# Substitutions in a nanobody against a probable chorismate pyruvate-lyase

Target, a probable chorismate pyruvate-lyase from Gammaproteobacteria: MSFHFCTRIRNQSWVNLNPVPRNVNSVELRHWLLDEGSLTKRLKSLGRFSVEIINTGYGRPFLSEARVLGISTRQQVYIREVRLCVNGEALVKARSIIPRSTLTGPERQLLKLNSKPLGEYLFNHRCMHLGPIEVKQGQVDSSSLWGRRRVFSINRKPVLVSEFFLPAIQNHCE

Starting nanobody, the binder: QVQLQESGGGLVQAGGSLRLSCAASGSLSSSYYAGWYRQAPGKQREFVAISGKKHTSYAGSVKGRFTISRDNAKNTVYLQMNSLEPEDTAVYYCNVHQNKKEYWGQGTQVTVSA

The site combines the target's helical Val27, Arg30, His31, Leu34 and Arg42 with its loop residues Asn18, Pro19, Asp35 and Glu174. The nanobody meets it through framework residues and the three binding loops, CDR1 to CDR3. Numbering is sequential along each chain, not an antibody scheme.

All structures here are computed models, and all binding outcomes are predictions drawn from them. Each round alters the working design, the best nanobody so far.

## Round 1: lysine 54 to isoleucine, serine 57 to arginine

How does this CDR2 pair fare?

Result: It is predicted to be severely deleterious, with no reliable binding pose. Lys54 originally lies against target Glu174 and hydrogen-bonds to it through the backbone, while Ser57 touches target Asp35. Losing a positive charge near glutamate or crowding position 57 could be responsible. The starting design stays.

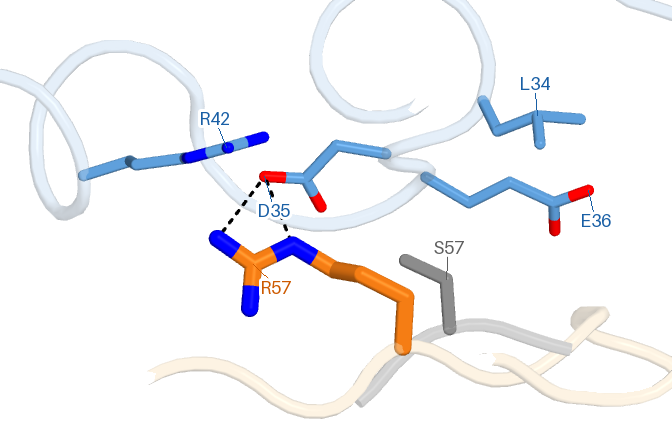
Serine 57 to arginine near target Leu34, Asp35, Glu36 and Arg42, with the old side chain gray, the new one orange and target residues blue. In every panel, a dashed line is a polar contact in that particular model; only those that persist from model to model count as bonds in the text.

## Round 2: tyrosine 33 to alanine, lysine 53 to glutamate

What follows from changing CDR1 and CDR2 together?

Result: The variant is expected to be a far weaker binder and cannot be placed confidently. Tyr33 normally rests on target His31 and Glu174, and Lys53 also contacts Glu174. Alanine removes the ring, and glutamate brings like charges together, so either may contribute. Neither is kept.

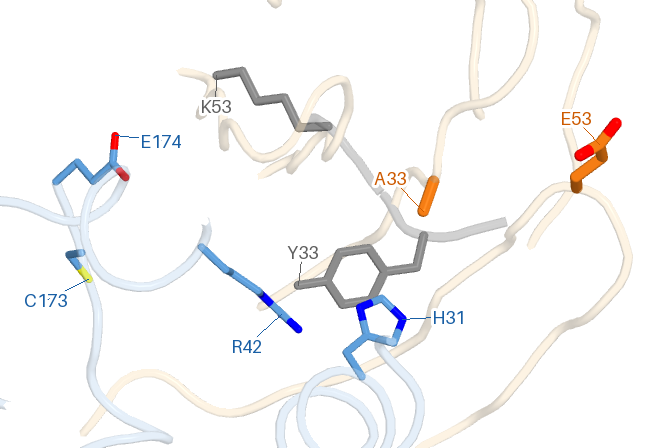
Tyrosine 33 to alanine and lysine 53 to glutamate, with target His31, Arg42, Cys173 and Glu174.

## Round 3: isoleucine 50 to phenylalanine

How does an aromatic ring fare at this CDR2 position?

Result: It is predicted to be beneficial. Ile50 touches target His31, whereas Phe50 reaches both His31 and Asp35, and binder Tyr33 gains contact with target Cys173. Binder residues 53 to 55 lose some contacts with target Glu174, suggesting that broader packing around His31 outweighs them. Phe50 joins the working design.

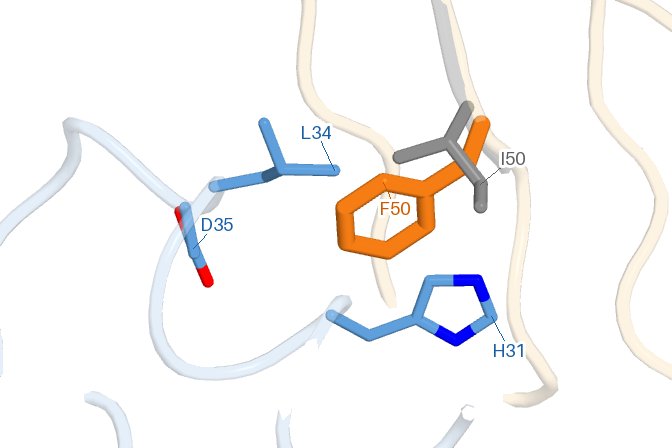
Isoleucine 50 to phenylalanine, with target His31, Leu34 and Asp35.

## Round 4: tyrosine 33 to phenylalanine, histidine 55 to tyrosine

What does exchanging these CDR1 and CDR2 rings do?

Result: The pair is predicted to be neutral. Phe33 lacks tyrosine's hydrogen bonds to the backbone of target Cys173 and Glu174 but lies against both, and against His31. Tyr55 still touches target Arg42 and replaces a hydrogen bond to Asp35 with packing. Ring contact may compensate for the lost bonds. The working design is unchanged.

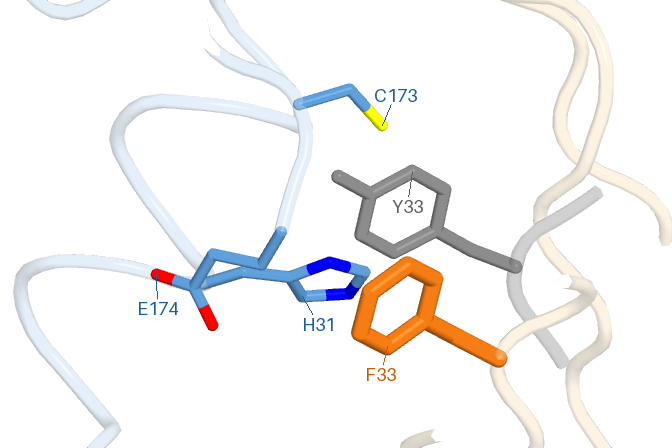
Tyrosine 33 to phenylalanine, with target His31, Cys173 and Glu174.

## Round 5: tyrosine 33 to histidine, glutamate 102 to alanine

How do smaller side chains in CDR1 and CDR3 compare?

Result: They rank far lower, and the model settles on no pose. Histidine offers less surface than Tyr33 to target His31 and Cys173, and alanine cannot form Glu102's salt bridge with target Arg30. Either loss could matter, and both substitutions are dropped.

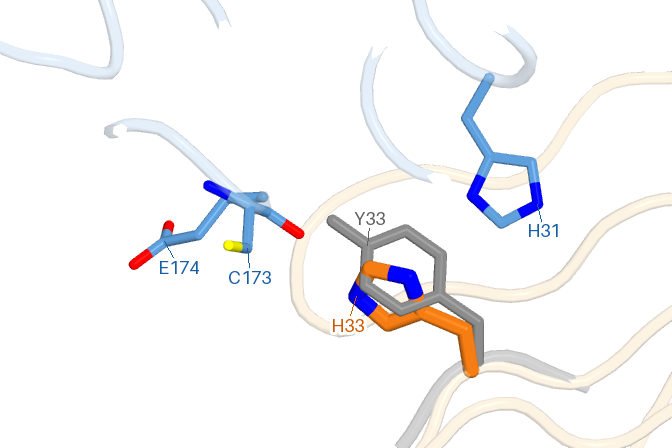
Tyrosine 33 to histidine, laid onto the earlier design's pose, with target His31, Cys173 and Glu174.

## Round 6: tyrosine 33 to lysine, phenylalanine 50 to asparagine

What happens when these CDR1 and CDR2 rings become polar chains?

Result: The change is computed to be highly unfavorable, leaving the binding position uncertain. Both rings contact target His31 in the working design. A flexible lysine and a short asparagine probably cannot supply that flat surface, so the rings stay.

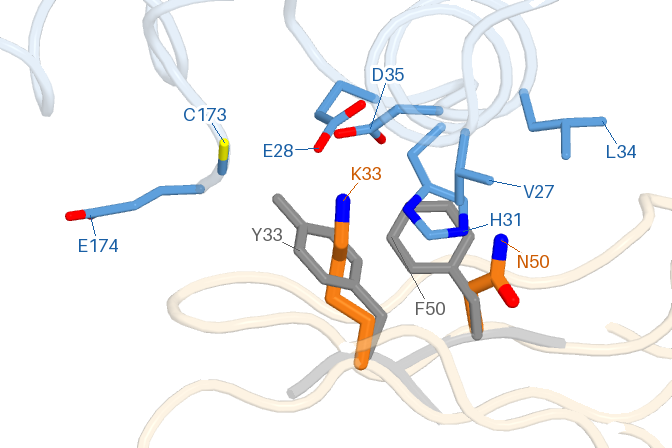
Tyrosine 33 to lysine and phenylalanine 50 to asparagine, laid onto the earlier pose, with target residues including His31, Asp35 and Cys173.

## Round 7: lysine 54 to asparagine, glutamate 102 to arginine

How does altering charge in CDR2 and CDR3 affect the prediction?

Result: A much weaker binder is expected, with no dependable pose. Lys54 now only grazes target Glu174, while Glu102 pairs with target Arg30. Turning that attraction into repulsion is the likelier cause, though it is not isolated. The pair is discarded.

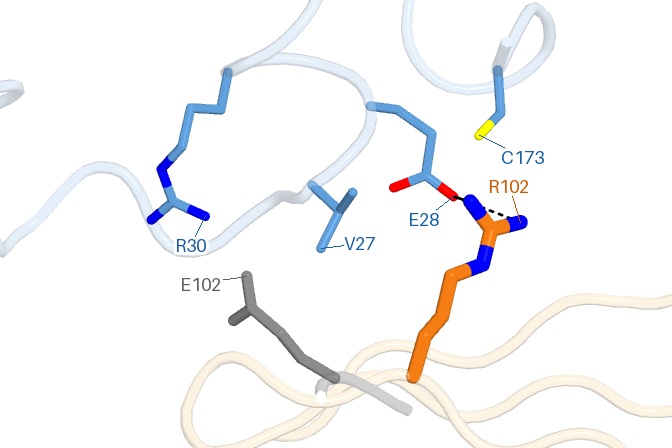
Glutamate 102 to arginine, with target Val27, Glu28, Arg30 and Cys173.

## Round 8: serine 57 to isoleucine, glutamate 102 to tyrosine

What do bulkier, uncharged residues do at these CDR2 and CDR3 positions?

Result: They are predicted to be very harmful, and no convincing complex forms. Isoleucine cannot make Ser57's side-chain hydrogen bond to the backbone of target Leu34, and tyrosine cannot balance target Arg30's charge. The missing salt bridge is a plausible link to rounds 5 and 7. Neither substitution is retained.

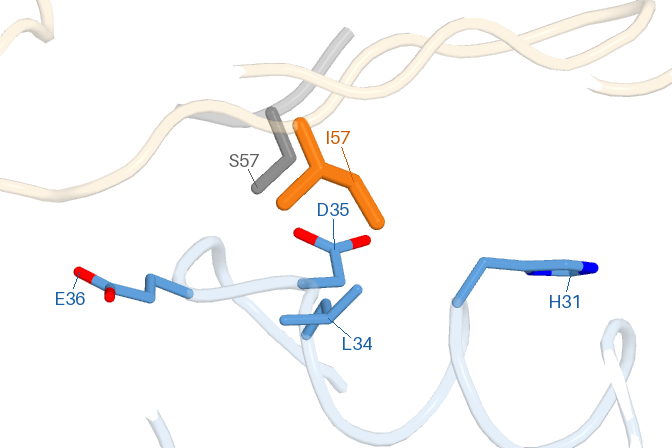
Serine 57 to isoleucine, with target His31, Leu34, Asp35 and Glu36.

## Round 9: serine 57 to valine, histidine 97 to lysine

Where does this CDR2 and CDR3 combination rank?

Result: It ranks far lower and has no trustworthy pose. Valine removes the hydroxyl near target Leu34, and lysine replaces a ring resting on target Val27 and Glu28. Lysine might attract Glu28 yet cover Val27 poorly, but the two effects cannot be separated. The working design stands.

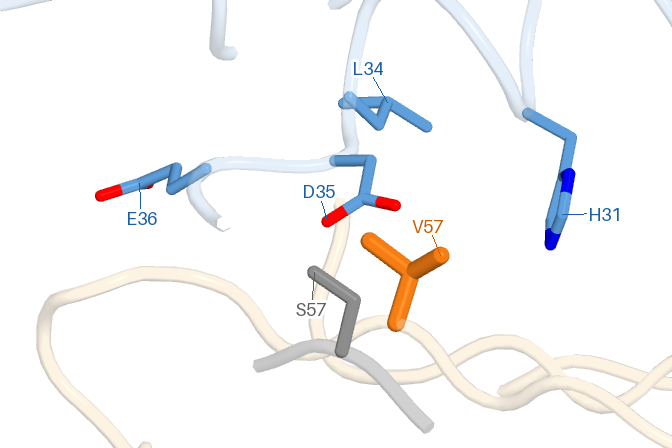
Serine 57 to valine, with target His31, Leu34, Asp35 and Glu36.

## Round 10: histidine 97 to methionine

How does a flexible, nonpolar side chain fare here in CDR3?

Result: It is computed to be unfavorable. His97 touches target Val27 and Glu28, while Met97 keeps only Val27. Nonpolar contact alone seems insufficient beside this mixed surface, and histidine stays.

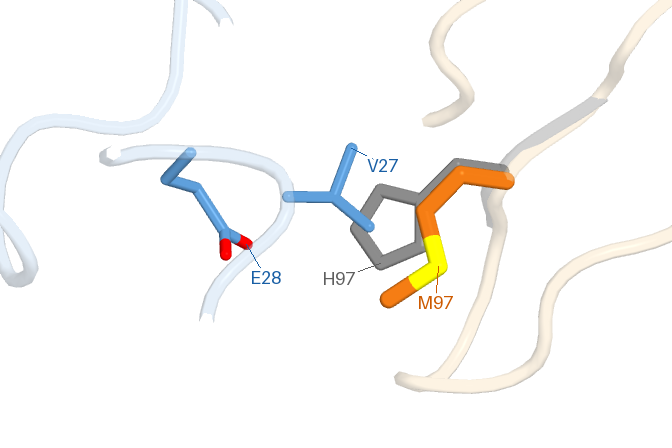
Histidine 97 to methionine, with target Val27 and Glu28.

## Round 11: glycine 52 to asparagine, threonine 56 to serine

What comes of this pair within CDR2?

Result: It is predicted to be helpful. Neither position steadily touches the target before or after, so direct contacts do not explain the gain. Elsewhere, binder Glu46 reaches target Pro19 and binder His97 reaches target His31, while binder His55 and Ser57 lose packing on target Arg42 and Asp35, respectively. The loop may sit differently. Both substitutions are carried forward.

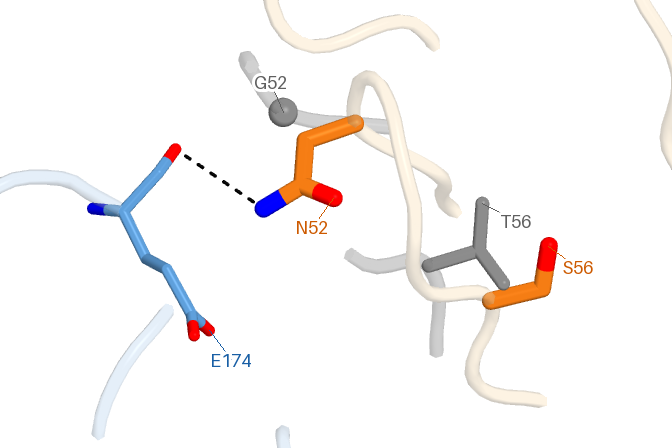
Glycine 52 to asparagine and threonine 56 to serine, with target Glu174.

## Round 12: asparagine 52 to tyrosine, histidine 55 to lysine

How does CDR2 respond to these substitutions?

Result: The variant ranks far lower, with its placement unresolved. His55 lies against target Asp35 and hydrogen-bonds to it. Lysine suits that acid's charge but lacks a ring, and a bulky tyrosine at the non-contacting position 52 might disturb the loop. Both are set aside.

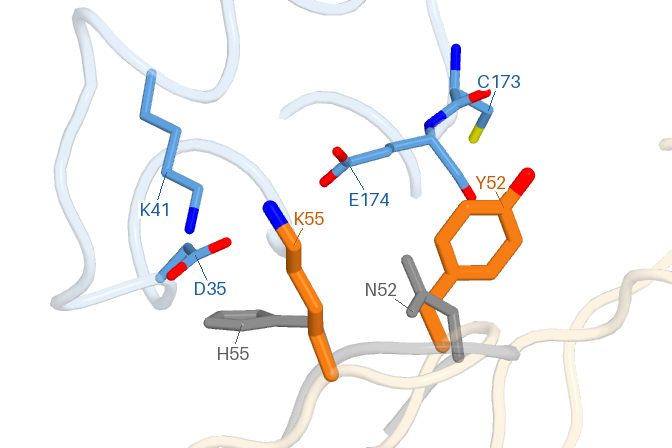
Histidine 55 to lysine and asparagine 52 to tyrosine, laid onto the earlier pose, with target Asp35, Lys41, Cys173 and Glu174.

## Round 13: histidine 97 to tyrosine

What does a larger ring do at this CDR3 position?

Result: It is predicted to be strongly deleterious, and no secure pose emerges. His97 fits against target Val27, Glu28 and His31. Tyrosine may not be accommodated in this version of the nanobody, though the contacts do not show why. His97 remains.

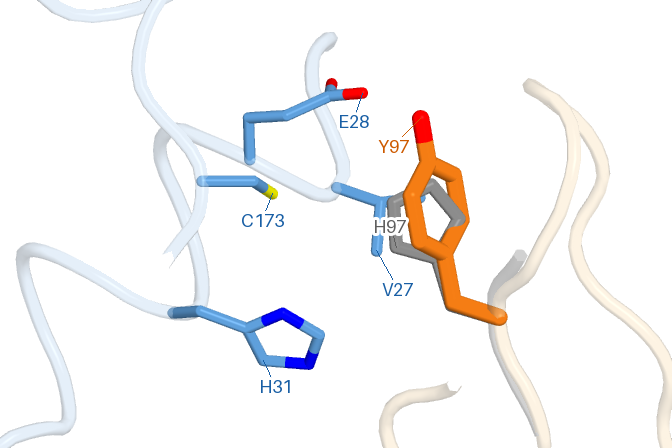
Histidine 97 to tyrosine, laid onto the earlier pose, with target Val27, Glu28, His31 and Cys173.

## Round 14: serine 57 to valine, histidine 97 to tyrosine

How do these CDR2 and CDR3 substitutions behave together?

Result: The variant is expected to be a stronger binder. Val57 trades serine's hydrogen bond to target Leu34 for packing on Asp35. Tyr97 keeps histidine's contacts, reaches target Cys173 and hydrogen-bonds to Glu28. Only Val57 distinguishes this variant from round 13, so it may let the nanobody sit in a way that accommodates tyrosine. Both enter the working design.

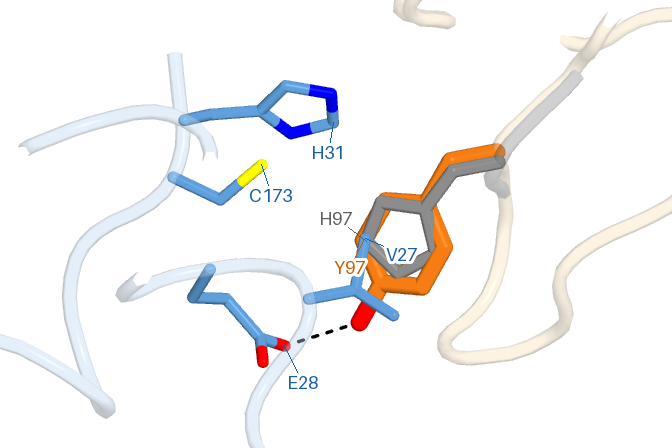
Histidine 97 to tyrosine, with target Val27, Glu28, His31 and Cys173.

## Round 15: asparagine 95 to serine

What is the effect of shortening this CDR3 residue?

Result: It is predicted to be harmful. Asn95 just brushes target Arg30, and Ser95 makes no lasting contact. Binder Tyr33 loses target Cys173, Glu46 loses target Pro19, and His55 loses its hydrogen bond to target Asp35, although new packing appears elsewhere. Asparagine may help position the interface, and it stays.

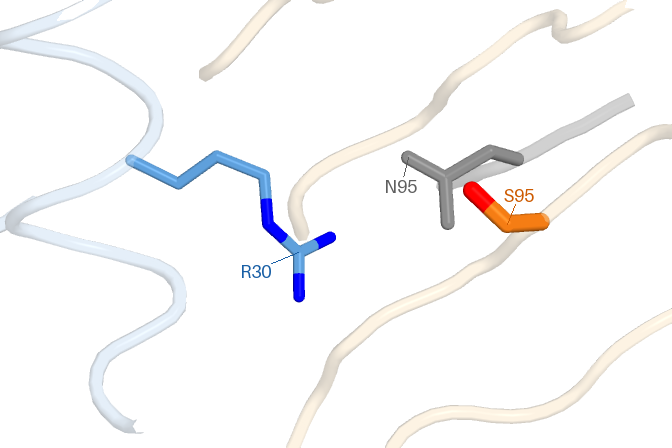
Asparagine 95 to serine, with target Arg30.

## Round 16: phenylalanine 50 to isoleucine, valine 57 to serine

What happens when these CDR2 positions regain their starting residues?

Result: The reversal is computed to be very unfavorable, with no credible pose. It removes the ring on target His31 and the valine against target Asp35. As in round 13, Tyr97 is paired with Ser57, which may explain the outcome, though Ile50 could contribute. The working design is retained.

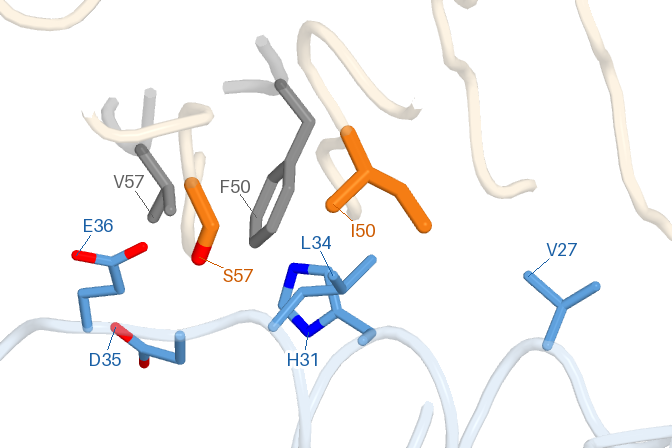
Phenylalanine 50 to isoleucine and valine 57 to serine, with target Val27, His31, Leu34, Asp35 and Glu36.

## The resulting design

The best design comes from round 14 and carries Phe50, Asn52, Ser56, Val57 and Tyr97. It has a confidently modeled interface and is expected to be a far stronger binder than the start.

Its sequence: QVQLQESGGGLVQAGGSLRLSCAASGSLSSSYYAGWYRQAPGKQREFVAFSNKKHSVYAGSVKGRFTISRDNAKNTVYLQMNSLEPEDTAVYYCNVYQNKKEYWGQGTQVTVSA

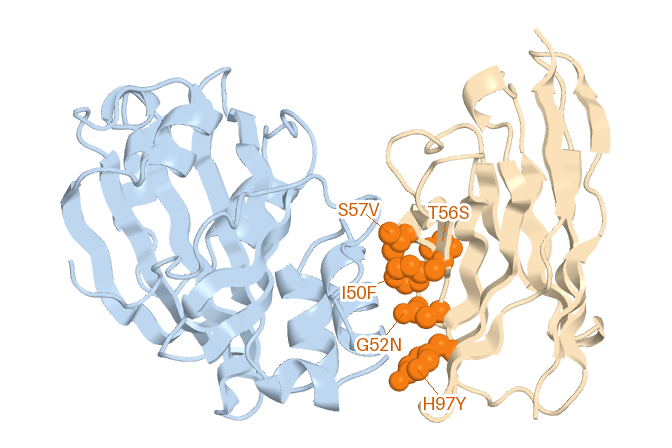
The whole final complex, with the target pale blue, the binder pale orange and side chains that differ from the start as orange spheres.

## What this target wants from a binder

The predictions favor aromatic rings around target His31, supplied by binder Tyr33, Phe50 and Tyr97. Phenylalanine at 33 appears tolerable alongside Tyr55. Tyr97 also covers target Val27 and hydrogen-bonds to Glu28, but is favored only with Val57, which joins His55 against target Asp35.

Complementary charges flank these rings: binder Glu102 pairs with target Arg30, and binder Lys100 with target Glu28. In the framework, Tyr37 hydrogen-bonds to target Arg30, Phe47 meets target Asn18 and Leu34, and Gln44 and Glu46 rest on target Pro19. Asn95 and the Asn52–Ser56 pair are favored despite little direct contact.

The predictions argue against methionine at 97, serine at 95, and Tyr97 combined with Ser57. They also discourage losing the acid at 102 or placing small or charged residues at 33, although that evidence comes only from paired substitutions.